A binding site that mixes exposed hydrocarbon with charge poses a double problem: a partner must cover the nonpolar side chains while leaving the polar groups among them satisfied. The largely helical site considered here, on a chemoreceptor zinc-binding domain-containing protein from Acidithiobacillaceae, was of this kind. The starting design was a 63-residue minibinder that lay against it with two helices and an acidic tail.

Target sequence: MQHLRAIAAHANYLKRVRACLAEEVACTCHKPHDRCDFGLWWYAEVFPRKADFSGEAQALIDSIDRIHRDFHGASQKIMELSAAGNTAEARRWETELMQHSNRLIQAILQLDDASIAP

Starting binder sequence: SEEEPYRILKAEVKKLLQNINKSFEIYDKAGKSDDEKVEAYFDFLDRIIDLLNEYFKEDDFDD

A model of the two together, with the target as the first chain:
């Protein structure tokens, strides 16, 4: 239940970031990794309890934490570059954002599977 | 129990993820641009959101 909800929160956040950039709206959609809906769930429910998971799941938790931080870093970089008028470089970082997002969704699904099967 | 709707939903999410990853392999072999891959990825995200919104209420996400 919670893992698919987290994927939905992530997907909605990424769409808001893109809409922000495409519509030239003043971009207030960026949030630190620990303040987005995914991050609020992650640091309240999952990451503090990492030691309670299997070794495979612990490795996935560390990977998700890293990927999620890198995703927010890329998001912030895109917004800075776009605000500076550097659309070519912002587009390159959009590719990085996509790659982080793809890896994040894959890892969340893997964690959900590992959490069910002891 | 309520496990069956969740399992079906997860299987559909995994299928969509598998499809976009397969598309990326095809795009790479065809020499498609990064812009084309990004557009395909956002189409995939739209499908994910549509699928999950039927199951979750929208007001549970960011404002």
């Amino acid at each position: 239940m919670q893992h698919l909800r987290a994927i939905a929160a992530h997907a909605n956040y990424l769409k808001r970031v893109r809409a922000c950039l495409a519509e030239e709206v003043a971009c207030t959609c960026h949030k630190p990794h620990d303040r987005c809906d995914f991050g609020l769930w992650w640091y309240a429910e999952v990451f503090p309890r990492k030691a309670d998971f299997s070794g495979e799941a612990q490795a996935l938790i560390d990977s998700i934490d890293r990927i999620h931080r890198d995703f927010h870093g890329a998001s912030q970089k895109i917004m800075e570059l776009s605000a500076a008028g550097n659309t070519a470089e912002a587009r390159r970082w959009e590719t990085e954002l996509m790659q982080h997002s793809n890896r994040l969704i894959q890892a969340i699904l893997q964690l959900d599977d590992a959490s069910i099967a002891p | 129990s309520e496990e069956e709707p969740y399992r079906i939903l997860k299987a559909e999410v995994k299928k969509l993820l598998q499809n976009i990853n397969k598309s990326f392999e095809i795009y790479d072999k065809a020499g498609k641009s990064d812009d084309e891959k990004v557009e395909a990825y956002f189409d995939f995200l739209d499908r994910i959101i549509d699928l999950l919104n039927e199951y979750f209420k929208e007001d549970d996400f960011d404002d």

All structures and outcomes below were computed from a structural model and have not been verified by measurement. Each step was applied to, and compared with, the working design, meaning the best design up to that point.

## Step 1: Leu9 and Lys14

Changing Leu9 to Phe and Lys14 to Trp, both in the binder's first helix, left predicted binding about the same. Leu9 had rested against target Leu4, which the phenylalanine only grazed. Trp14 kept the lysine's contact with target Leu109 and reached Gln106 and Gln110, but replaced a salt bridge to target Asp113 with a hydrogen bond. Gains and losses may have offset each other, and the starting sequence remained the working design.

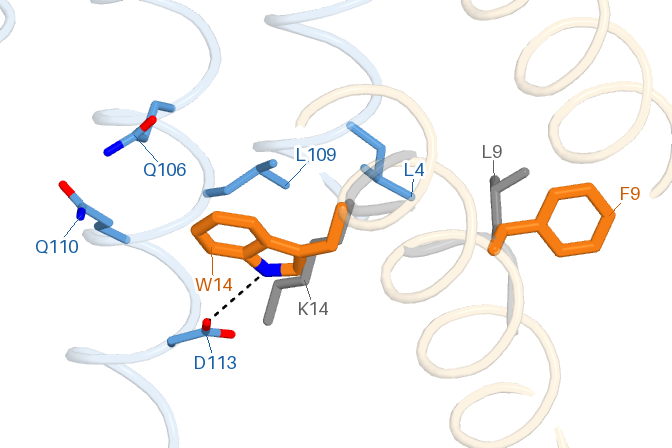
Leu9 to Phe and Lys14 to Trp, with old side chains in gray, new ones in orange, and target Leu4, Gln106, Leu109, Gln110 and Asp113 in blue. Here and below, any dashes link polar atoms that lie close in one sampled model; the description keeps to bonds found in a majority of the models.

## Step 2: Leu52

Leu52 to Ala, in the second helix, made no appreciable difference to predicted binding and was not kept. The leucine had covered target Leu4 and Ala8, whereas alanine scarcely reached Ala8. This small hydrophobic contact appeared dispensable while the rest of the interface was intact.

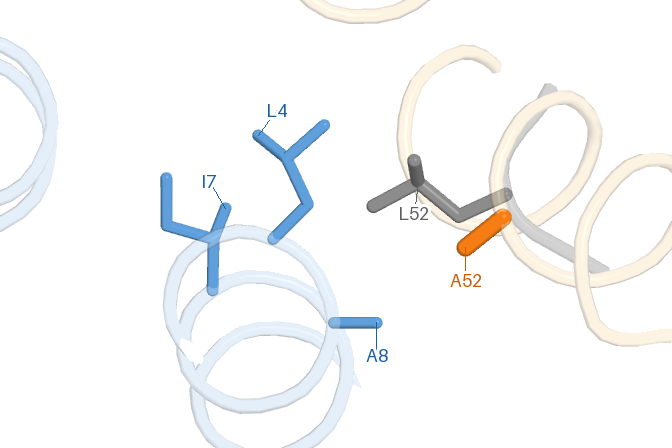
Leu52 to Ala, with target Leu4, Ile7 and Ala8.

## Step 3: Tyr6 and Asp62

Tyr6 to Ala in the first helix, together with Asp62 to Ile in the tail, gave a comparable predicted binder. The tyrosine had lain against target Met1, Leu4 and Asp112, hydrogen bonding to Asp112 and the Met1 backbone. Alanine retained only nonpolar contact with Met1. In the tail, Asp62 had lacked a steady partner, and isoleucine merely brushed target Arg5. Neither change was carried forward.

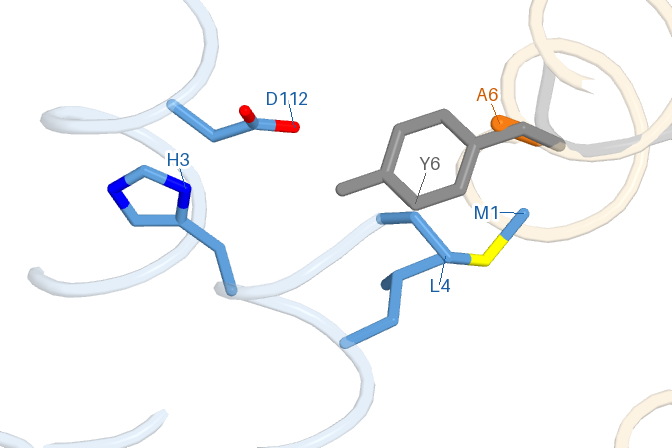
Tyr6 to Ala, with target Met1, His3, Leu4 and Asp112.

## Step 4: Asn21 and Asp62

The combination of Asn21 to Arg in the first helix and Asp62 to Ala in the tail was predicted to weaken binding and was discarded. Asn21 had hydrogen bonded to target Asn102, but the longer, charged arginine found no lasting partner, and binder Lys14 also slipped off target Leu109. Position 62 made no steady contact before or after. The lost hydrogen bond was a plausible cause, although this step alone could not separate the two changes.

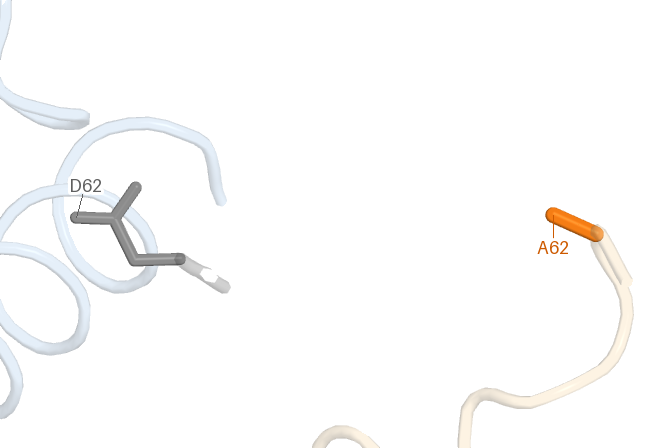
Asp62 to Ala, with the old binder laid onto the new pose and no target residue near enough to be drawn.

## Step 5: Phe61

With Phe61 changed to His in the tail, predicted binding was essentially unaltered. The phenyl ring had touched target Ala8, while the more polar imidazole settled nowhere on the target. That contact seemed to contribute little, and the working design kept Phe61.

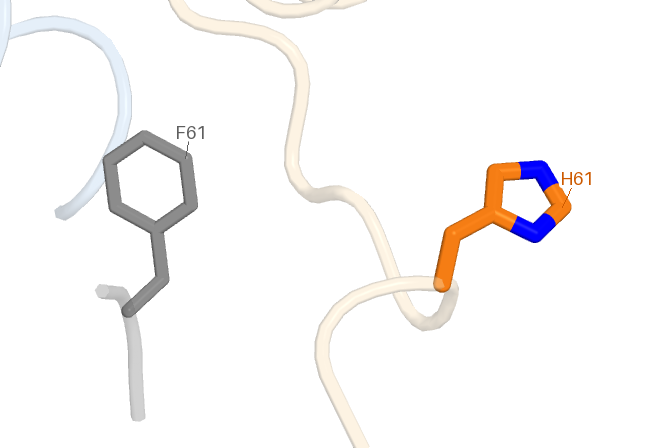
Phe61 to His, with the old binder superposed on the new pose and no target residue within drawing range.

## Step 6: Asp35

Asp35 to Glu, early in the second helix, was predicted neither to strengthen nor to weaken binding, and was set aside. Aspartate had formed a salt bridge with target Arg91. Glutamate, though equally charged, did not maintain it. Surface ion pairs compete with water and often yield little net energy, which may explain the tolerance.

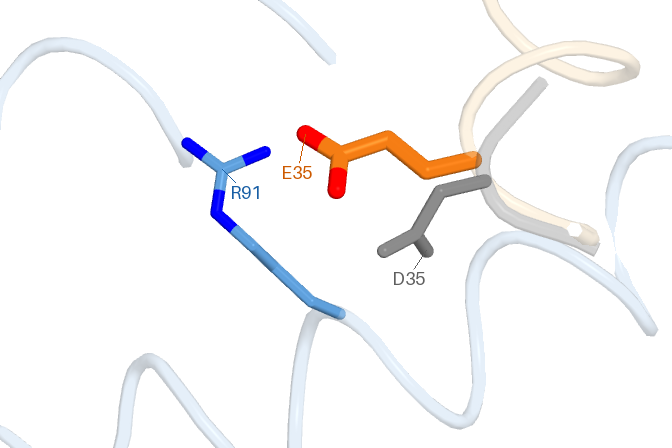
Asp35 to Glu, with target Arg91.

## Step 7: Asp62

On its own, Asp62 to Ala had no evident effect on predicted binding and was not retained. Neither residue engaged the target steadily from this tail position. By inference, the weakening predicted in step 4 came mainly from Asn21 to Arg, supporting a role for the short amide opposite target Asn102.

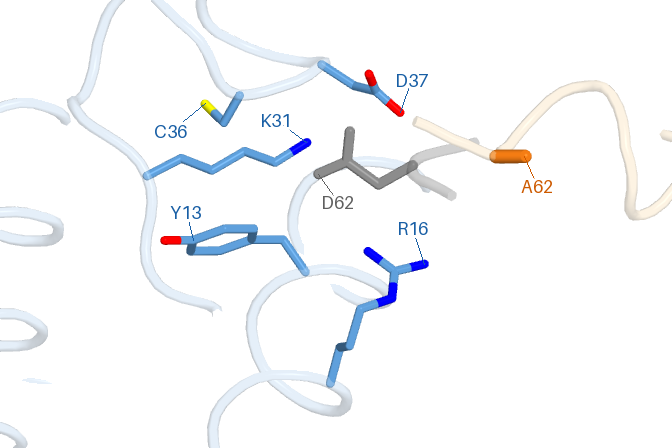
Asp62 to Ala, with target Tyr13, Arg16, Lys31, Cys36 and Asp37.

## Step 8: Phe61

Changing Phe61 to Ala produced neither a better nor a poorer predicted binder, so the working design stood. Contact with target Ala8 again disappeared, and this time binder Asp59 formed a salt bridge with target Arg5. Together with the histidine variant, this suggested an adaptable tail that did not depend on its phenyl ring.

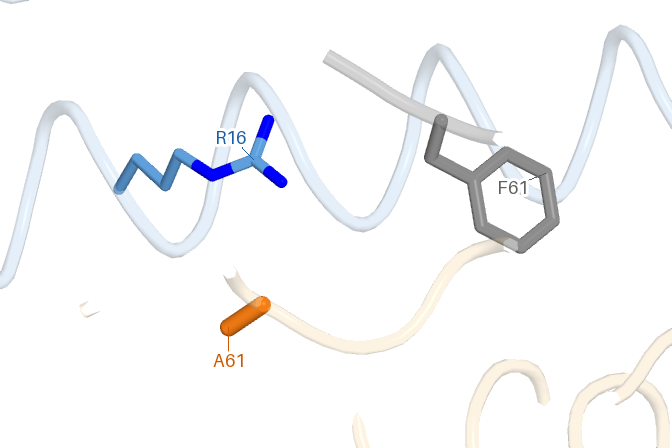
Phe61 to Ala, with the old binder laid onto the new pose and target Arg16 shown.

## Step 9: Tyr6

Tyr6 to Phe left predicted binding much as it had been and was not adopted. Without the hydroxyl, the ring stayed against target Met1 but lost its hydrogen bonds and its contacts with target Leu4 and Asp112. As with alanine in step 3, a well-connected side chain was replaced at no apparent cost, so contacts alone were an unreliable guide to importance.

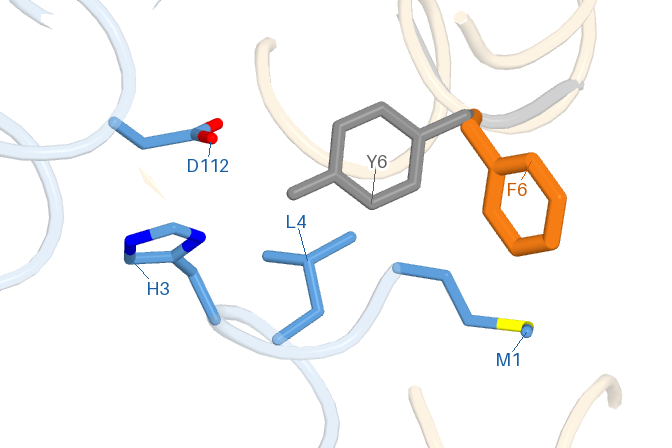
Tyr6 to Phe, with target Met1, His3, Leu4 and Asp112.

## Step 10: Ile49

Ile49 to Val, in the second helix, yielded a similar predicted binder. Isoleucine had spanned target Ala11, Asn12 and Lys15. Valine, one carbon smaller, held the first two but no longer reached the lysine, and binder Tyr6 packed less closely with target Asp112. The full bulk of isoleucine appeared unnecessary, but trimming it brought no advantage and the change was dropped.

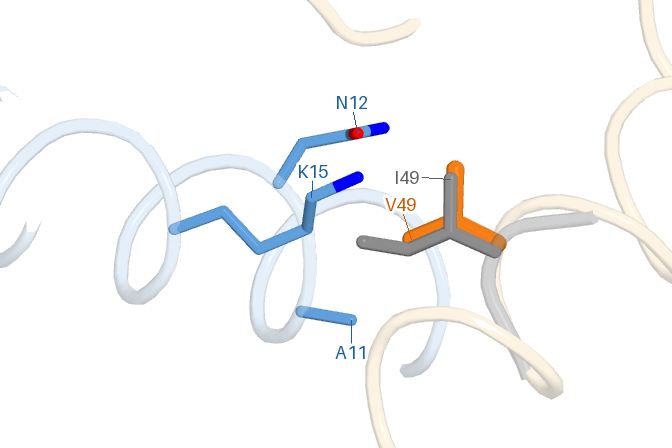
Ile49 to Val, with target Ala11, Asn12 and Lys15.

## Step 11: Leu45

Leu45 to Trp, midway along the second helix, gave a poorer predicted binder and was rejected. Leucine had met target Leu14, and the indole extended this contact to Ala11, Ser101 and Ile105. However, binder Tyr41 lost its hydrogen bond to the target Ser101 backbone, binder Val13 left target Leu109, and binder Asp34 moved from target Thr95 to Arg91 and Arg92. The large ring probably gained its local contacts by disturbing the fit of both helices.

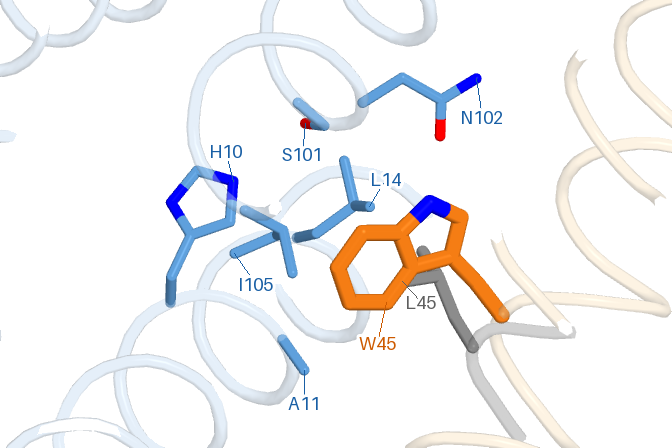
Leu45 to Trp, with target Ala11, Leu14, Ser101 and Ile105 among the residues shown.

## Step 12: Asp35

After Asp35 was changed to Tyr, predicted binding stayed level. The salt bridge to target Arg91 was lost, and the aromatic ring found no stable contact in its place. An acidic and an aromatic replacement had now both given up this ion pair without penalty, implying that it mattered little. The working design was unchanged.

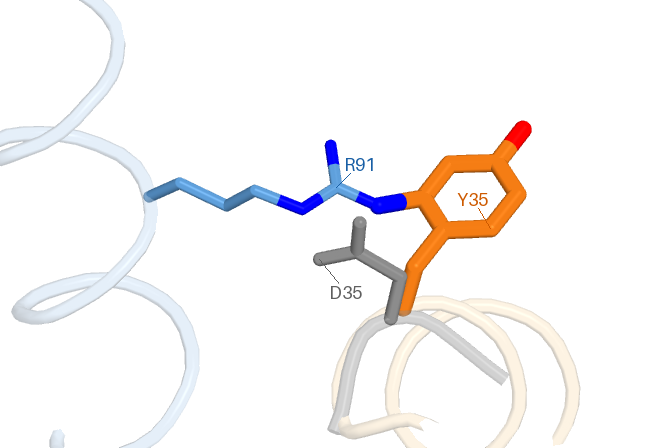
Asp35 to Tyr, with target Arg91.

## Step 13: Tyr41

Tyr41 to Gln, in the second helix, was predicted to weaken binding and was not kept. Tyrosine had lain across target Met98, Ser101 and Asn102, hydrogen bonding to the Ser101 side chain and the backbone of Ser101 and Asn102. Glutamine offered only contact with Met98 and a hydrogen bond to Asn102. Its neighbors also rearranged: despite some new contacts from the first helix, binder Asn21 lost its bond to target Asn102 and binder Phe44 left target Ile105. The rigid, hydroxyl-tipped ring seemed to organize this region in a way that a flexible amide could not.

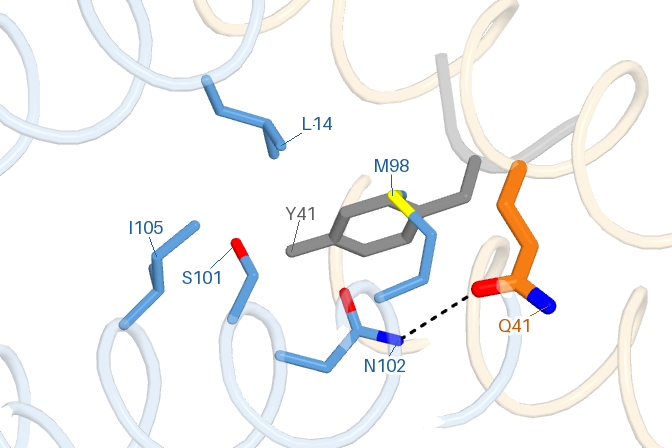
Tyr41 to Gln, with target Leu14, Met98, Ser101, Asn102 and Ile105.

## Step 14: Leu45 and Ile48

Leu45 to Asp and Ile48 to Leu, about a turn apart in the second helix, were together predicted to strengthen binding, and both entered the working design. Asp45 preserved the contact with target Leu14, touched Ala11 and formed a salt bridge with Arg18. That arginine gave up binder Glu39 and also engaged binder Asp46 and, through a backbone hydrogen bond, Phe42. Meanwhile, Leu48 settled onto target Ile7 and Ala11, which isoleucine had only skimmed. Better charge pairing and a closer nonpolar fit were both plausible contributors, but neither change was tested alone.

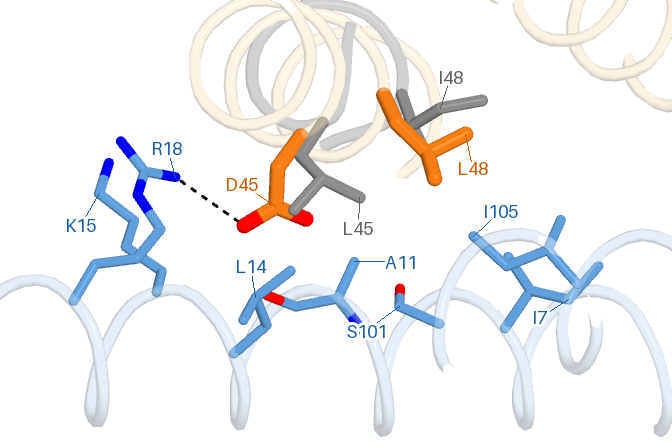
Leu45 to Asp and Ile48 to Leu, with target Ile7, Ala11, Leu14, Lys15 and Arg18 among the residues shown.

## Step 15: Ile49

Changing Ile49 to Thr made a better predicted binder, which became the working design with Asp45 and Leu48 retained. Threonine touched the same target residues as isoleucine: Ala11, Asn12 and Lys15. The differences lay elsewhere, as binder Asn53 gained a hydrogen bond to target Asn12, binder Phe61 and Asp63 met target Asn12 and Tyr13 respectively, and binder Asp45 left target Ala11. Because the similarly sized valine had been neutral, a hydroxyl may have suited these polar neighbors, although valine was tried in an earlier design. The contacts of Thr49 itself did not explain the gain.

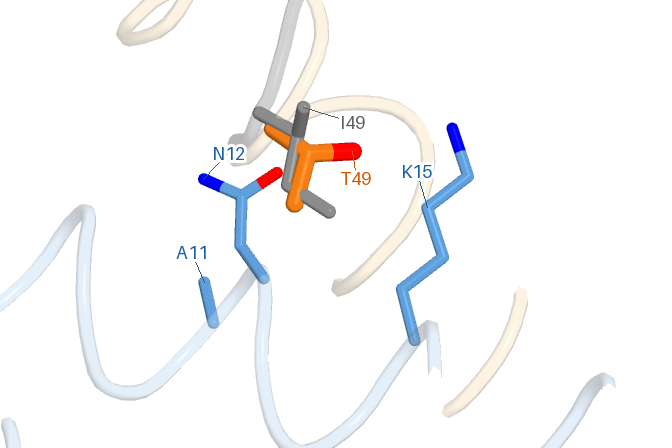
Ile49 to Thr, with target Ala11, Asn12 and Lys15.

## Step 16: Phe42

Phe42 to Asn, in the second helix, resulted in a poorer predicted binder and was abandoned. Both residues lay against target Arg18, with a side-chain hydrogen bond from asparagine replacing the earlier backbone one. Nearby, binder Val38 shifted from target Glu94 and Thr95 to Arg91, and binder Tyr41 packed less closely with target Ser101. A broad aromatic surface may have supported the arginine and the surrounding fit better than a small amide did.

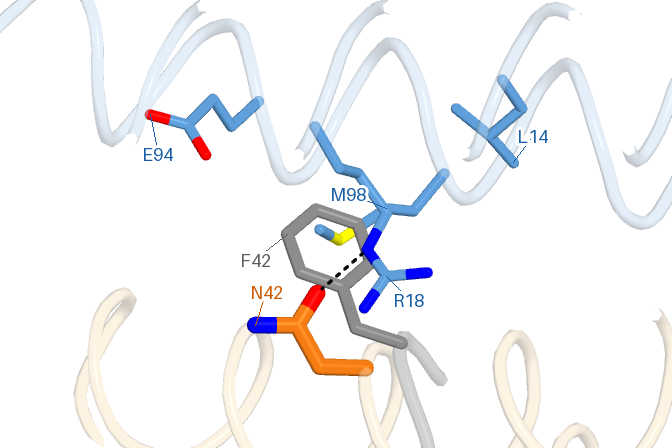
Phe42 to Asn, with target Leu14, Arg18, Glu94 and Met98.

## Step 17: Asp34

Asp34 to Glu, near the start of the second helix, was neutral for predicted binding and was not carried forward. Either acid rested on target Thr95, so the extra methylene seemed easily accommodated. A distant new hydrogen bond, from binder Tyr6 to the backbone of target Leu4, brought no evident benefit.

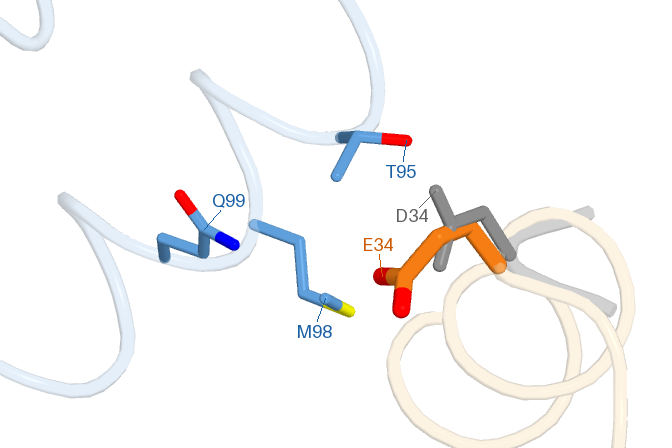
Asp34 to Glu, with target Thr95, Met98 and Gln99.

## Step 18: Tyr6 and Tyr41

Tyr6 to Arg combined with Tyr41 to Leu was predicted to weaken binding, and neither was retained. Arg6 stayed on target Met1 and formed a salt bridge with Asp112, but lost the contact with Leu4 and the bond to the Met1 backbone. Leu41 touched only target Met98, forfeiting the tyrosine's contacts with Leu14, Ser101 and Asn102 and all its hydrogen bonds. Binder Asn21 again parted from target Asn102. Given the earlier tolerance at position 6, the loss of Tyr41 was the likelier cause, though the two changes were not separated.

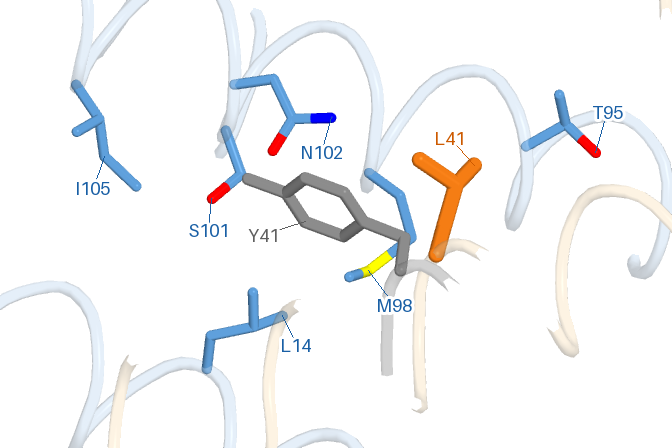
Tyr41 to Leu, with target Leu14, Met98, Ser101 and Asn102 among the residues shown.

## The resulting design

The best design overall came from step 15. It carried Leu45 to Asp, Ile48 to Leu and Ile49 to Thr, was a better predicted binder than the starting design, and had a confidently modelled interface.

Final binder sequence: SEEEPYRILKAEVKKLLQNINKSFEIYDKAGKSDDEKVEAYFDFDDRLTDLLNEYFKEDDFDD

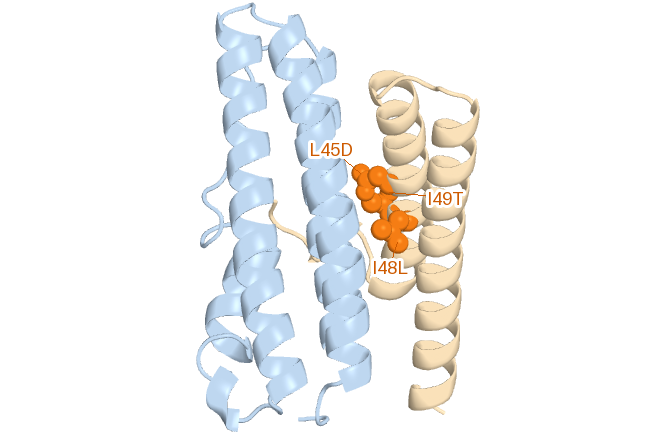
The whole final complex, with the target in pale blue, the binder in pale orange and the side chains that differ from the start as orange spheres.

## What the predictions favored

The predictions placed the weight of the interface on the middle of the binder's second helix. They favored tyrosine at 41, with its ring and hydroxyl against target Met98, Ser101 and Asn102, and an aromatic ring at 42 beside target Arg18. They also favored, as a pair, an acid at 45 facing that arginine and leucine at 48 over target Ile7 and Ala11, followed by a small polar threonine at 49 next to target Asn12. On the first helix, a short amide at 21 appeared to suit target Asn102.

Binder positions 6, 34, 35, 52, 61 and 62, and 9 and 14 as a pair, tolerated the changes tried without benefiting. The predictions argued against replacing the rings at 41 or 42 with smaller side chains, against tryptophan's bulk at 45, and probably against arginine at 21.